# Designing a Minibinder Against a Bacterial EndoU Domain

The target offers the binder a mostly greasy surface with a charged rim. Strands and their connecting loops supply a broad patch of aliphatic and aromatic side chains, one helix adds a second greasy ridge, and several lysines and arginines sit around the edges. The target is the EndoU domain-containing protein from *Bacillus cereus*, and the binder is an 82-residue helical minibinder.

Every structure and every outcome described here is computed; none has been measured in a laboratory.

Target sequence: MRRNRLIGFELEIKVLQVCEVNPENGVYRAKVKVGDQVKGAPSTFFPNDWSRTEVLKAIEEAYGNARFQAGSSNAYIGVTSNGMKIRMFLTPNRKIILAFPIYKR

Starting binder sequence: QKETFEEFFVRMMRNYGEPDEEEFHLIDYLINAANRYKDEGLSFKEARRKLRKEARRRAKKYNKAHDELVDLILSRLYPDLQ

Structure prediction before any mutation:
Amino acid sequence: MRRNRLIGFELEIKVLQVCEVNPENGVYRAKVKVGDQVKGAPSTFFPNDWSRTEVLKAIEEAYGNARFQAGSSNAYIGVTSNGMKIRMFLTPNRKIILAFPIYKR
Amino acid sequence: QKETFEEFFVRMMRNYGEPDEEEFHLIDYLINAANRYKDEGLSFKEARRKLRKEARRRAKKYNKAHDELVDLILSRLYPDLQ
Repeated sequence: MRRNRLIGFELEIKVLQVCEVNPENGVYRAKVKVGDQVKGAPSTFFPNDWSRTEVLKAIEEAYGNARFQAGSSNAYIGVTSNGMKIRMFLTPNRKIILAFPIYKR
Repeated sequence: QKETFEEFFVRMMRNYGEPDEEEFHLIDYLINAANRYKDEGLSFKEARRKLRKEARRRAKKYNKAHDELVDLILSRLYPDLQ
């Protein structure tokens, strides 16, 4: 058995309330609970019905045109072919660390 | 129980959502610290220990999700240390 604990522990995420859904692309905002803690602000999520492959494809599309976000050290914003904005954090050699959809149009 | 990196990455992206302003700045800080530790020659384990300590100190409401964030950051910087 590989040492799967290197990736960390599984943490339960529970959607408490869906706040907004963008009808054009399915991106939504929701209040969530992470373990026993309610997050202070709603979070923005990829469409609930997207597959793992669809998420990765969207991130790769946005990565191809990502531009540096002023006021940050490591954040970039890109846009998919259908207009979804995705914020990404990159390493200095431009490997993707994190990527999230942005609700704002 | 065994999770590939791709499965872990997508789980993190789908389940945690866009960070708020405080978490945005924490993430940015942790990435900078991680880059510094790697450039200094720290091993994955030593960098993880130090970075988790920084996350605990800087996060307003530390939780286990911050440990997963640290692991994700470092896995992109130390990809050959699986």

In the starting model, binder helix 1 lies against the target's helix, around Arg52, Leu56 and Ile59. Binder helix 2 runs past the target's Ser72 to Asn74 and Phe89, and helix 4 covers Leu98 and the loop near Ile96. The loop after helix 1 meets the target's Lys39 and Thr44. Each trial below changes the template, meaning the best-ranked design so far.

## Trial 1: Gly17 to Asn with Phe44 to Leu

Gly17, in the loop after helix 1, only grazes the target's Ser43, Thr44, Phe45 and Phe100. Phe44, in helix 3, has no lasting contact with the target. For the binder in complex with the target, this pair is predicted to be an affinity-neutral change, so the template stays as it was.

Asn17 hydrogen-bonds to the target's Ser43 and lies against Ser43 and Phe45, while Leu44 still touches nothing on the target. Nearby, binder Tyr16 gives up its backbone hydrogen bond to Lys39, and Glu18 loses one to Thr44. The new polar contact is probably offset by those losses.

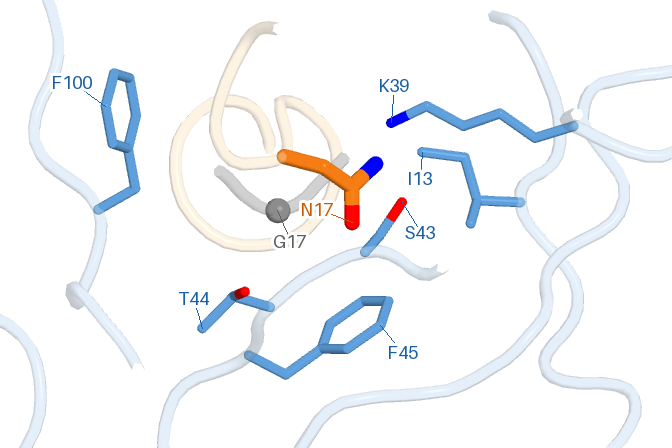
Gly17 to Asn in the binder, with the old side chain in gray, the new one in orange and the target's Ile13, Lys39, Ser43, Thr44, Phe45 and Phe100 in blue. Only one of the repeated predictions is pictured each time, with dashes for its possible hydrogen bonds; the text goes by what most predictions agree on, which may be fewer bonds.

## Trial 2: Ala65 to Val

Ala65, on helix 4, lightly brushes the target's Leu11 and Val34. It is binding to the target that is assessed for Ala65 to Val, and the variant is predicted to bind as strongly as the template, which is kept.

Val65 still meets Leu11 only lightly, and the touch on Val34 is gone. The added bulk is small and greasy, and it seems to find no new partner on the target.

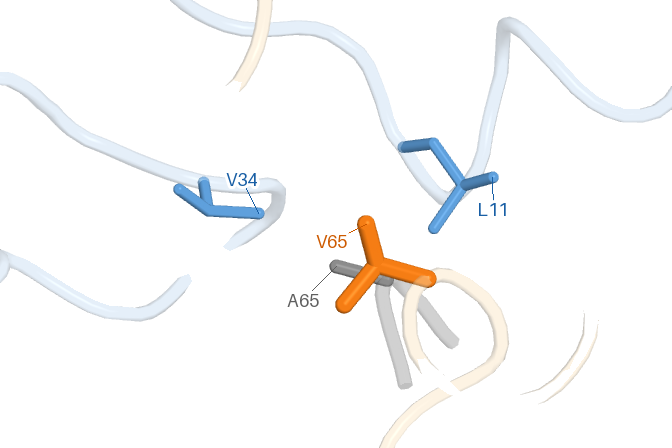
Ala65 to Val in the binder, near the target's Leu11 and Val34.

## Trial 3: Arg14 to Gln

Arg14, on helix 1, uses its side chain to hydrogen-bond to the target's backbone at Asn48 and Trp50. With Arg14 to Gln introduced, the predicted affinity of the binder for the target holds steady, and the template does not change.

Gln14 has only faint contact with the target's Phe45, Trp50 and Val55. Losing two hydrogen bonds at no predicted cost suggests that they contribute little in this pose.

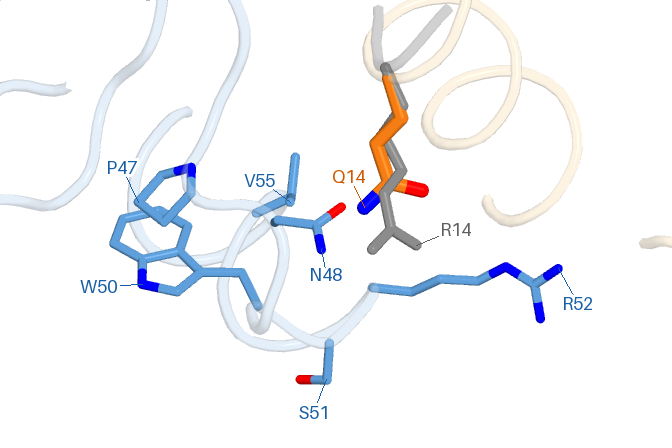
Arg14 to Gln in the binder, near the target's Pro47, Asn48, Trp50, Ser51, Arg52 and Val55.

## Trial 4: Leu77 to Ile

Leu77, towards the end of helix 4, rests on the target's Thr91. Quick pass on Leu77 to Ile: the prediction seems binding-neutral, and the template carries on unchanged.

Ile77 still reaches Thr91, but only just. The two side chains are equally greasy and nearly the same size, which probably explains the small effect.

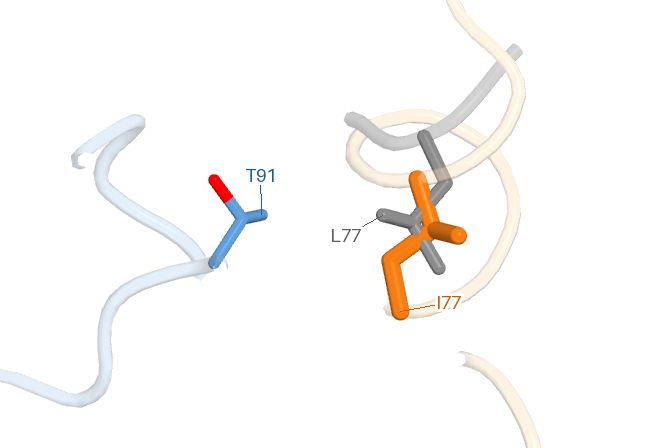
Leu77 to Ile in the binder, near the target's Thr91.

## Trial 5: Glu18 to Phe with Leu77 to Phe

Glu18, in the loop after helix 1, is well engaged. It forms a salt bridge with the target's Arg87, hydrogen-bonds to Thr44 through both side chain and backbone, and lies against Thr44 and Phe100. Leu77 rests on Thr91. Glu18 to Phe with Leu77 to Phe in the binder: predicted to be a better binder than the template. Both mutations are carried forward.

Phe18 gives up the polar contacts and settles on the target's Leu98 and Phe100. Phe77 covers Pro92 as well as Thr91. Elsewhere, binder Glu23 loses its salt bridge with Lys39. Two aromatic rings on greasy surface plausibly account for the gain, but this trial cannot say how much each contributes.

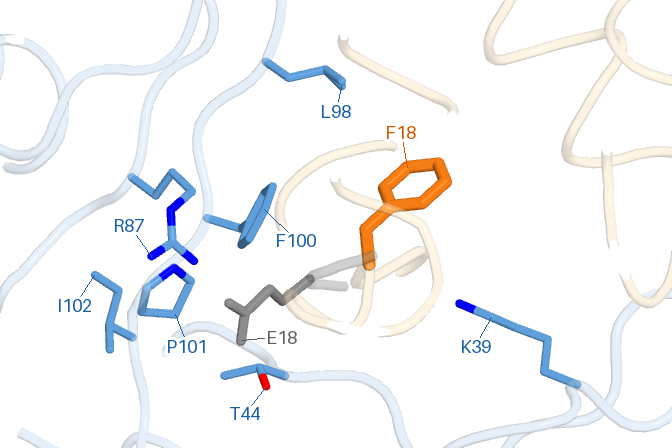
Glu18 to Phe in the binder, near the target's Lys39, Thr44, Arg87, Leu98, Phe100, Pro101 and Ile102.

## Trial 6: Glu68 to Lys

Glu68, on helix 4, lies against the target's Phe9 and Leu11, a greasy spot for an acid. For the binder in complex with the target, Glu68 to Lys is predicted to be an affinity-enhancing change, and it joins the template.

Lys68 itself makes no lasting contact with the target. Instead, the whole binder shifts. Phe18 gains backbone hydrogen bonds to the target's Lys39 and Ser43 and now covers Phe45, while Glu7 loses its salt bridge with Arg52. The benefit may come through the new pose; the contacts at position 68 do not explain it.

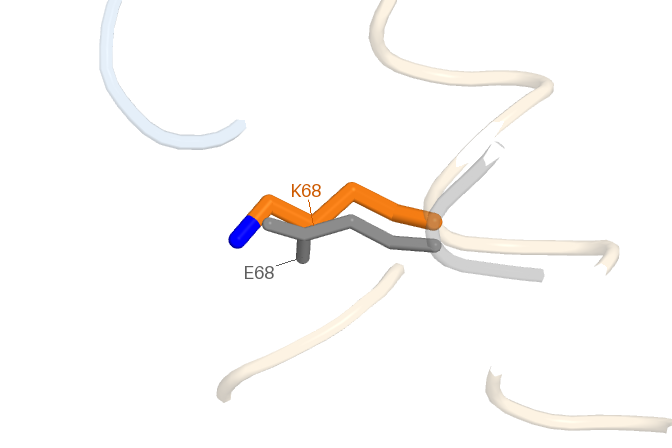
Glu68 to Lys in the binder, with the old binder laid onto the new pose and no target residue close enough to be drawn.

## Trial 7: Lys68 to Met

The template's Lys68 has no steady partner on the target. It is binding to the target that is assessed for Lys68 to Met, and the variant is predicted to bind less strongly than the template, so Lys68 stays.

Met68 covers the target's Phe9 and Leu11, as Glu68 once did. The binder shifts again, and Phe18 loses both backbone hydrogen bonds, to Lys39 and Ser43. Greasy contact gained at position 68 apparently does not make up for what the new pose loses elsewhere.

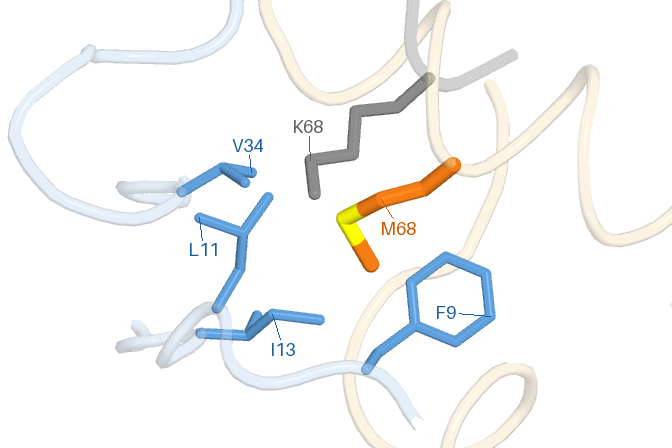
Lys68 to Met in the binder, near the target's Phe9, Leu11, Ile13 and Val34.

## Trial 8: Arg14 to Gln, on the new template

This mutation was tried earlier, but the surroundings have changed. Arg14 no longer hydrogen-bonds to the target's backbone and only skims Leu11 and Glu12. With Arg14 to Gln introduced, the predicted affinity of the binder for the target rises, and Gln14 enters the template.

Gln14 skims Leu11 and little else. Binder Phe8 now covers the target's Ile59 and Ala99, and Ala65 meets Lys39, though Glu23 loses a salt bridge with Lys39. Arg14 had little left to lose in this pose, which may be why the same swap fares differently here.

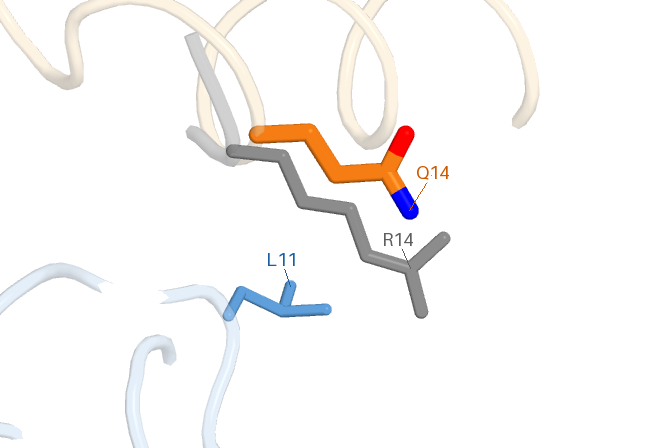
Arg14 to Gln in the binder, near the target's Leu11.

## Trial 9: Phe18 to Glu

This restores the starting residue at position 18. Phe18 lies among the target's Phe45, Phe46 and Phe100, and its backbone hydrogen-bonds to Lys39 and Ser43. Quick pass on Phe18 to Glu: it seems to hurt predicted binding, and by a large margin. The template keeps Phe18.

Glu18 recovers its salt bridge with the target's Arg87 and its hydrogen bonds to Thr44. Even so, the pose shifts, and binder Phe5 comes away from Glu60, Tyr63 and Ile96. In this template, the aromatic ring on a greasy, aromatic patch appears to be worth more than the polar contacts.

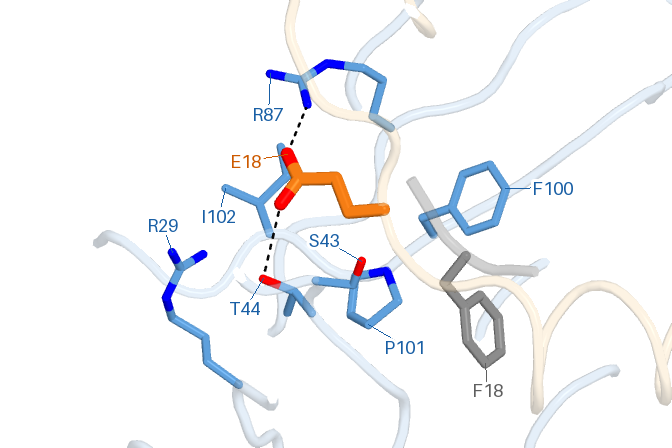
Phe18 to Glu in the binder, near the target's Arg29, Ser43, Thr44, Arg87, Phe100, Pro101 and Ile102.

## Trial 10: Arg76 to Asn

Arg76, on helix 4, lies along the target's Lys95 and Ile97, and its side chain hydrogen-bonds to the backbone of Ile96. Arg76 to Asn in the binder: predicted to be a poorer binder than the template, so Arg76 remains.

Asn76 keeps only Ile97. It is much shorter than arginine, which probably costs it the hydrogen bond at Ile96 and the contact with Lys95.

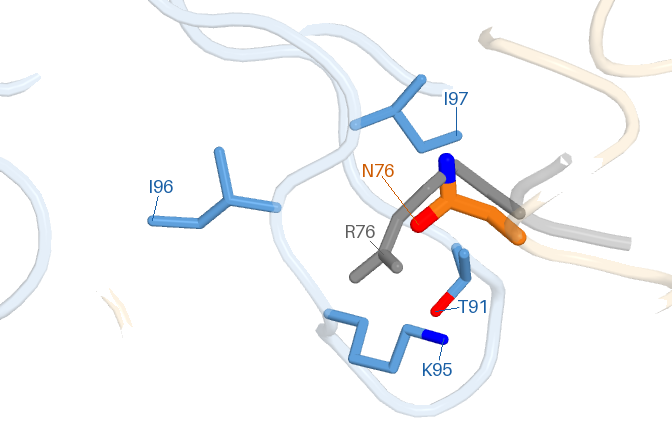
Arg76 to Asn in the binder, near the target's Thr91, Lys95, Ile96 and Ile97.

## Trial 11: Tyr16 to Thr

Tyr16, at the end of helix 1, lays its ring against the target's Lys39. For the binder in complex with the target, Tyr16 to Thr is predicted to be a strongly affinity-reducing change. The template keeps the tyrosine.

Thr16 makes only glancing contact with Ile13 and Ser43. The pose shifts, and binder Phe5 loses the target's Glu60 and Tyr63. A small side chain probably cannot replace the surface that the tyrosine covers.

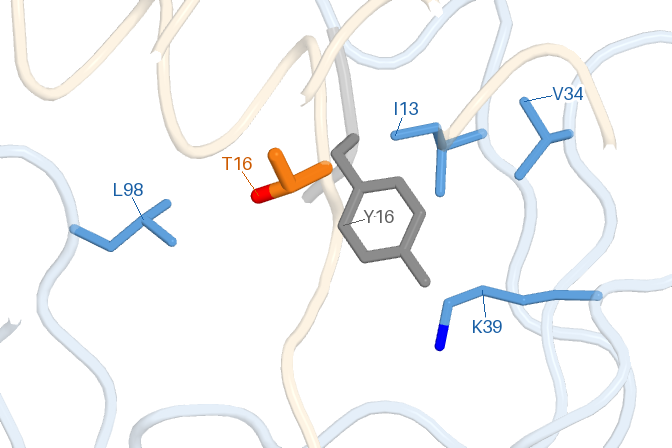
Tyr16 to Thr in the binder, near the target's Ile13, Val34, Lys39 and Leu98.

## Trial 12: Leu69 to Val

Leu69, on helix 4, touches the target's Leu98 only lightly. It is binding to the target that is assessed for Leu69 to Val, and the variant is predicted to bind far less strongly than the template, which stands.

Val69 touches Leu98 just as lightly, so the local contacts do not explain the drop. What does change is the pose: binder Phe5 leaves the target's Glu60, Tyr63 and Ile96.

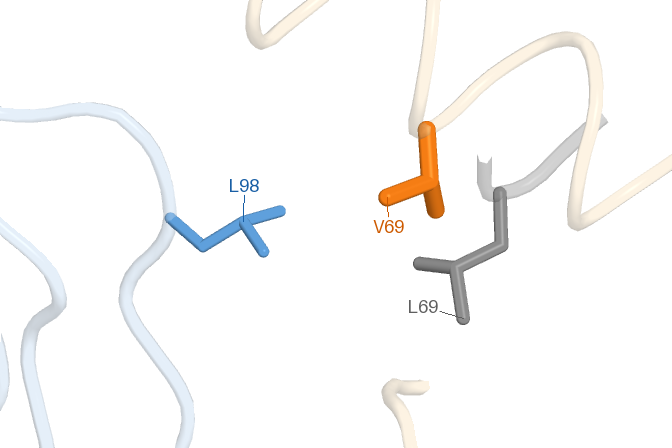
Leu69 to Val in the binder, near the target's Leu98.

## Trial 13: Leu72 to Phe

Leu72, one turn further along helix 4, also faces the target's Leu98, this time firmly. With Leu72 to Phe introduced, the predicted affinity of the binder for the target falls, and leucine is retained.

Phe72 still covers Leu98. Elsewhere, binder Phe5 loses Tyr63, and Phe8 loses Ile59 and Leu98. The larger ring may be too bulky for this spot.

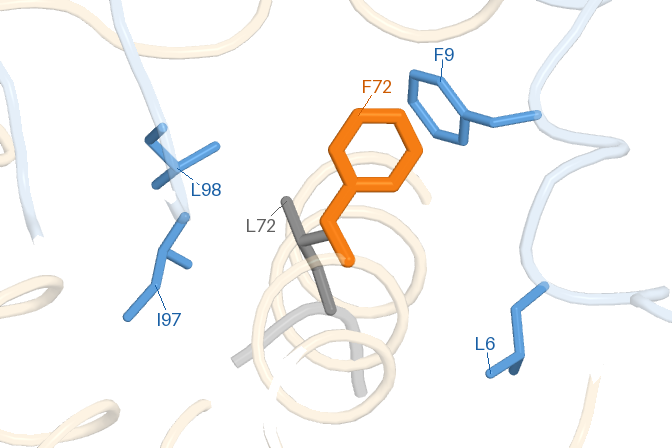
Leu72 to Phe in the binder, near the target's Leu6, Phe9, Ile97 and Leu98.

## Trial 14: Phe5 to Tyr

Phe5, near the start of helix 1, lies against the target's Ile59, Glu60, Tyr63 and Ile96. Quick pass on Phe5 to Tyr: it seems binding-neutral in the prediction, and the template keeps Phe5.

Tyr5 holds on to Glu60, Tyr63 and Ile96 but loses its firm contact with Ile59. The aromatic ring is still there, which likely preserves most of the interaction.

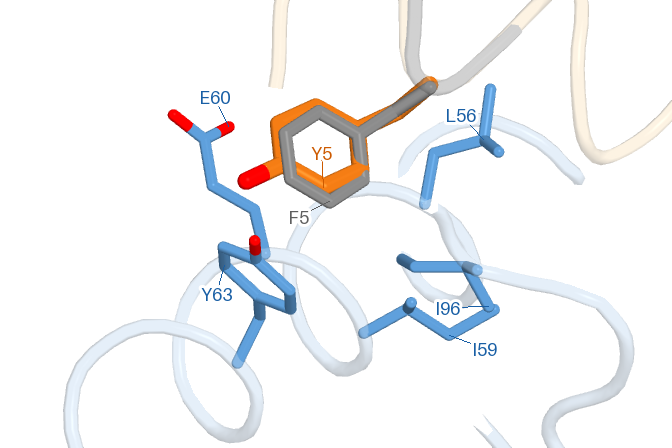
Phe5 to Tyr in the binder, near the target's Leu56, Ile59, Glu60, Tyr63 and Ile96.

## Trial 15: Ile27 to Leu

Ile27, on helix 2, sits on the target's Phe89 and Leu98. Ile27 to Leu in the binder: predicted to be on par with the template, which goes forward unaltered.

Leu27 covers the same two residues. Binder Asn32 loses its hydrogen bonds to the target's Ser73 and Asn74, without a visible penalty overall. Swapping one greasy side chain for another of equal size probably leaves this contact intact.

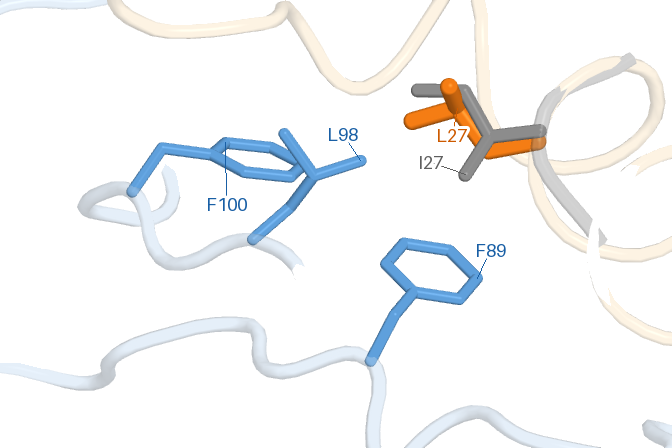
Ile27 to Leu in the binder, near the target's Phe89, Leu98 and Phe100.

## Trial 16: Asp20 to Arg

Asp20, in the loop before helix 2, forms a salt bridge with the target's Arg29, hydrogen-bonds to Thr44 and lies against Pro42. For the binder in complex with the target, Asp20 to Arg is predicted to be a strongly affinity-reducing change, and the template retains Asp20.

Arg20 still covers Pro42 and adds Ala41, but its positive charge now sits beside that of Arg29. Repulsion in place of attraction is the likely reason for the drop.

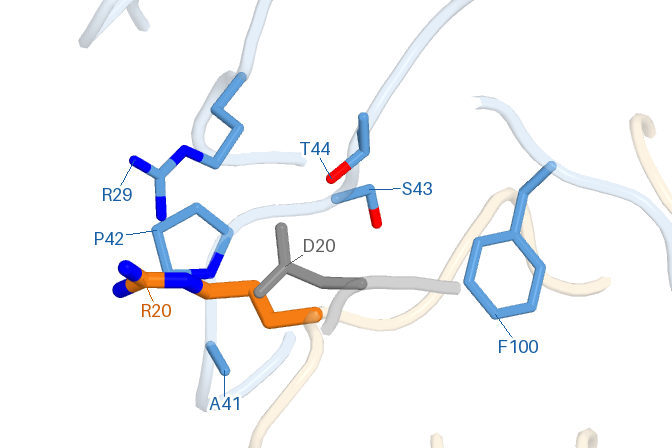
Asp20 to Arg in the binder, near the target's Arg29, Ala41, Pro42, Ser43, Thr44 and Phe100.

## Trial 17: Phe8 to Asp

Phe8, on helix 1, is buried against the target's Ile59, Ile96, Ile97, Leu98 and Ala99. It is binding to the target that is assessed for Phe8 to Asp, and the variant is predicted to bind far less strongly than the template, so Phe8 stays.

Asp8 manages only a faint touch on the target's Asn4, and the binder moves to a different pose. A small, charged side chain is a poor match for such a greasy pocket, which probably explains the result.

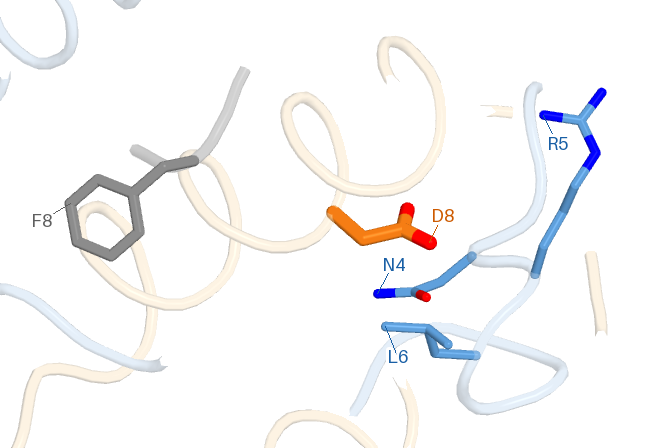
Phe8 to Asp in the binder, with the old binder laid onto the new pose, near the target's Asn4, Arg5 and Leu6.

## The overall best design

The best design is the template that came out of trial 8. It differs from the start by Arg14 to Gln, Glu18 to Phe, Glu68 to Lys and Leu77 to Phe, and it is predicted to bind far better than the starting binder.

Final binder sequence: QKETFEEFFVRMMQNYGFPDEEEFHLIDYLINAANRYKDEGLSFKEARRKLRKEARRRAKKYNKAHDKLVDLILSRFYPDLQ

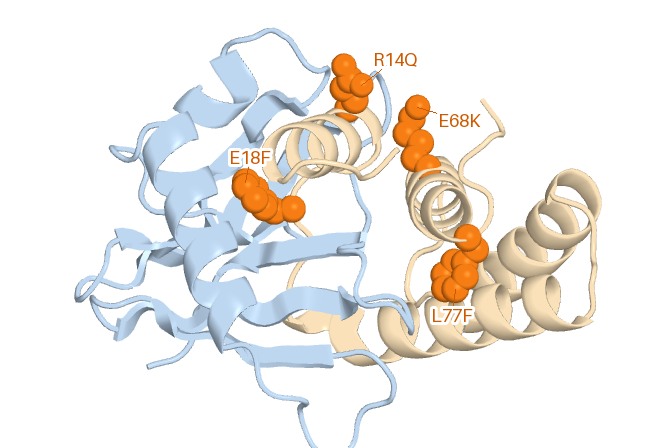
The whole final complex, with the target in pale blue, the binder in pale orange and the side chains that differ from the start as orange spheres.

## What this target wants from a binder

The predictions favor large greasy side chains facing the target's central patch. Phe8 on helix 1 carries much of this, filling the space around Ile59 and Ile96 to Ala99, and an acid there is strongly disfavored. Position 5 wants an aromatic ring, with phenylalanine and tyrosine ranking alike. Position 18 favors phenylalanine over glutamate against Phe45, Phe46 and Phe100, even though glutamate can pair with Arg87.

On the other helices, shape matters as well as greasiness. Position 27 accepts isoleucine or leucine. Positions 69 and 72 favor leucine: valine at 69 and phenylalanine at 72 both rank lower, though the reason at 69 is unclear. At position 77, isoleucine matches leucine, and phenylalanine has only been tried together with the change at 18, so its own value is unknown.

Around the rim, the side chain has to suit its neighbor. Position 20 wants a negative charge facing Arg29, and a positive one is best avoided. Position 76 favors a long arginine that reaches the backbone of Ile96, and position 16 favors a broad tyrosine over Lys39.

Positions 14 and 68 call for more caution. Lysine at 68 ranks above both glutamate and methionine despite touching little, and glutamine at 14 helps only in the later pose. Here the predictions favor judging a mutation by the whole pose, and testing it again when the pose changes.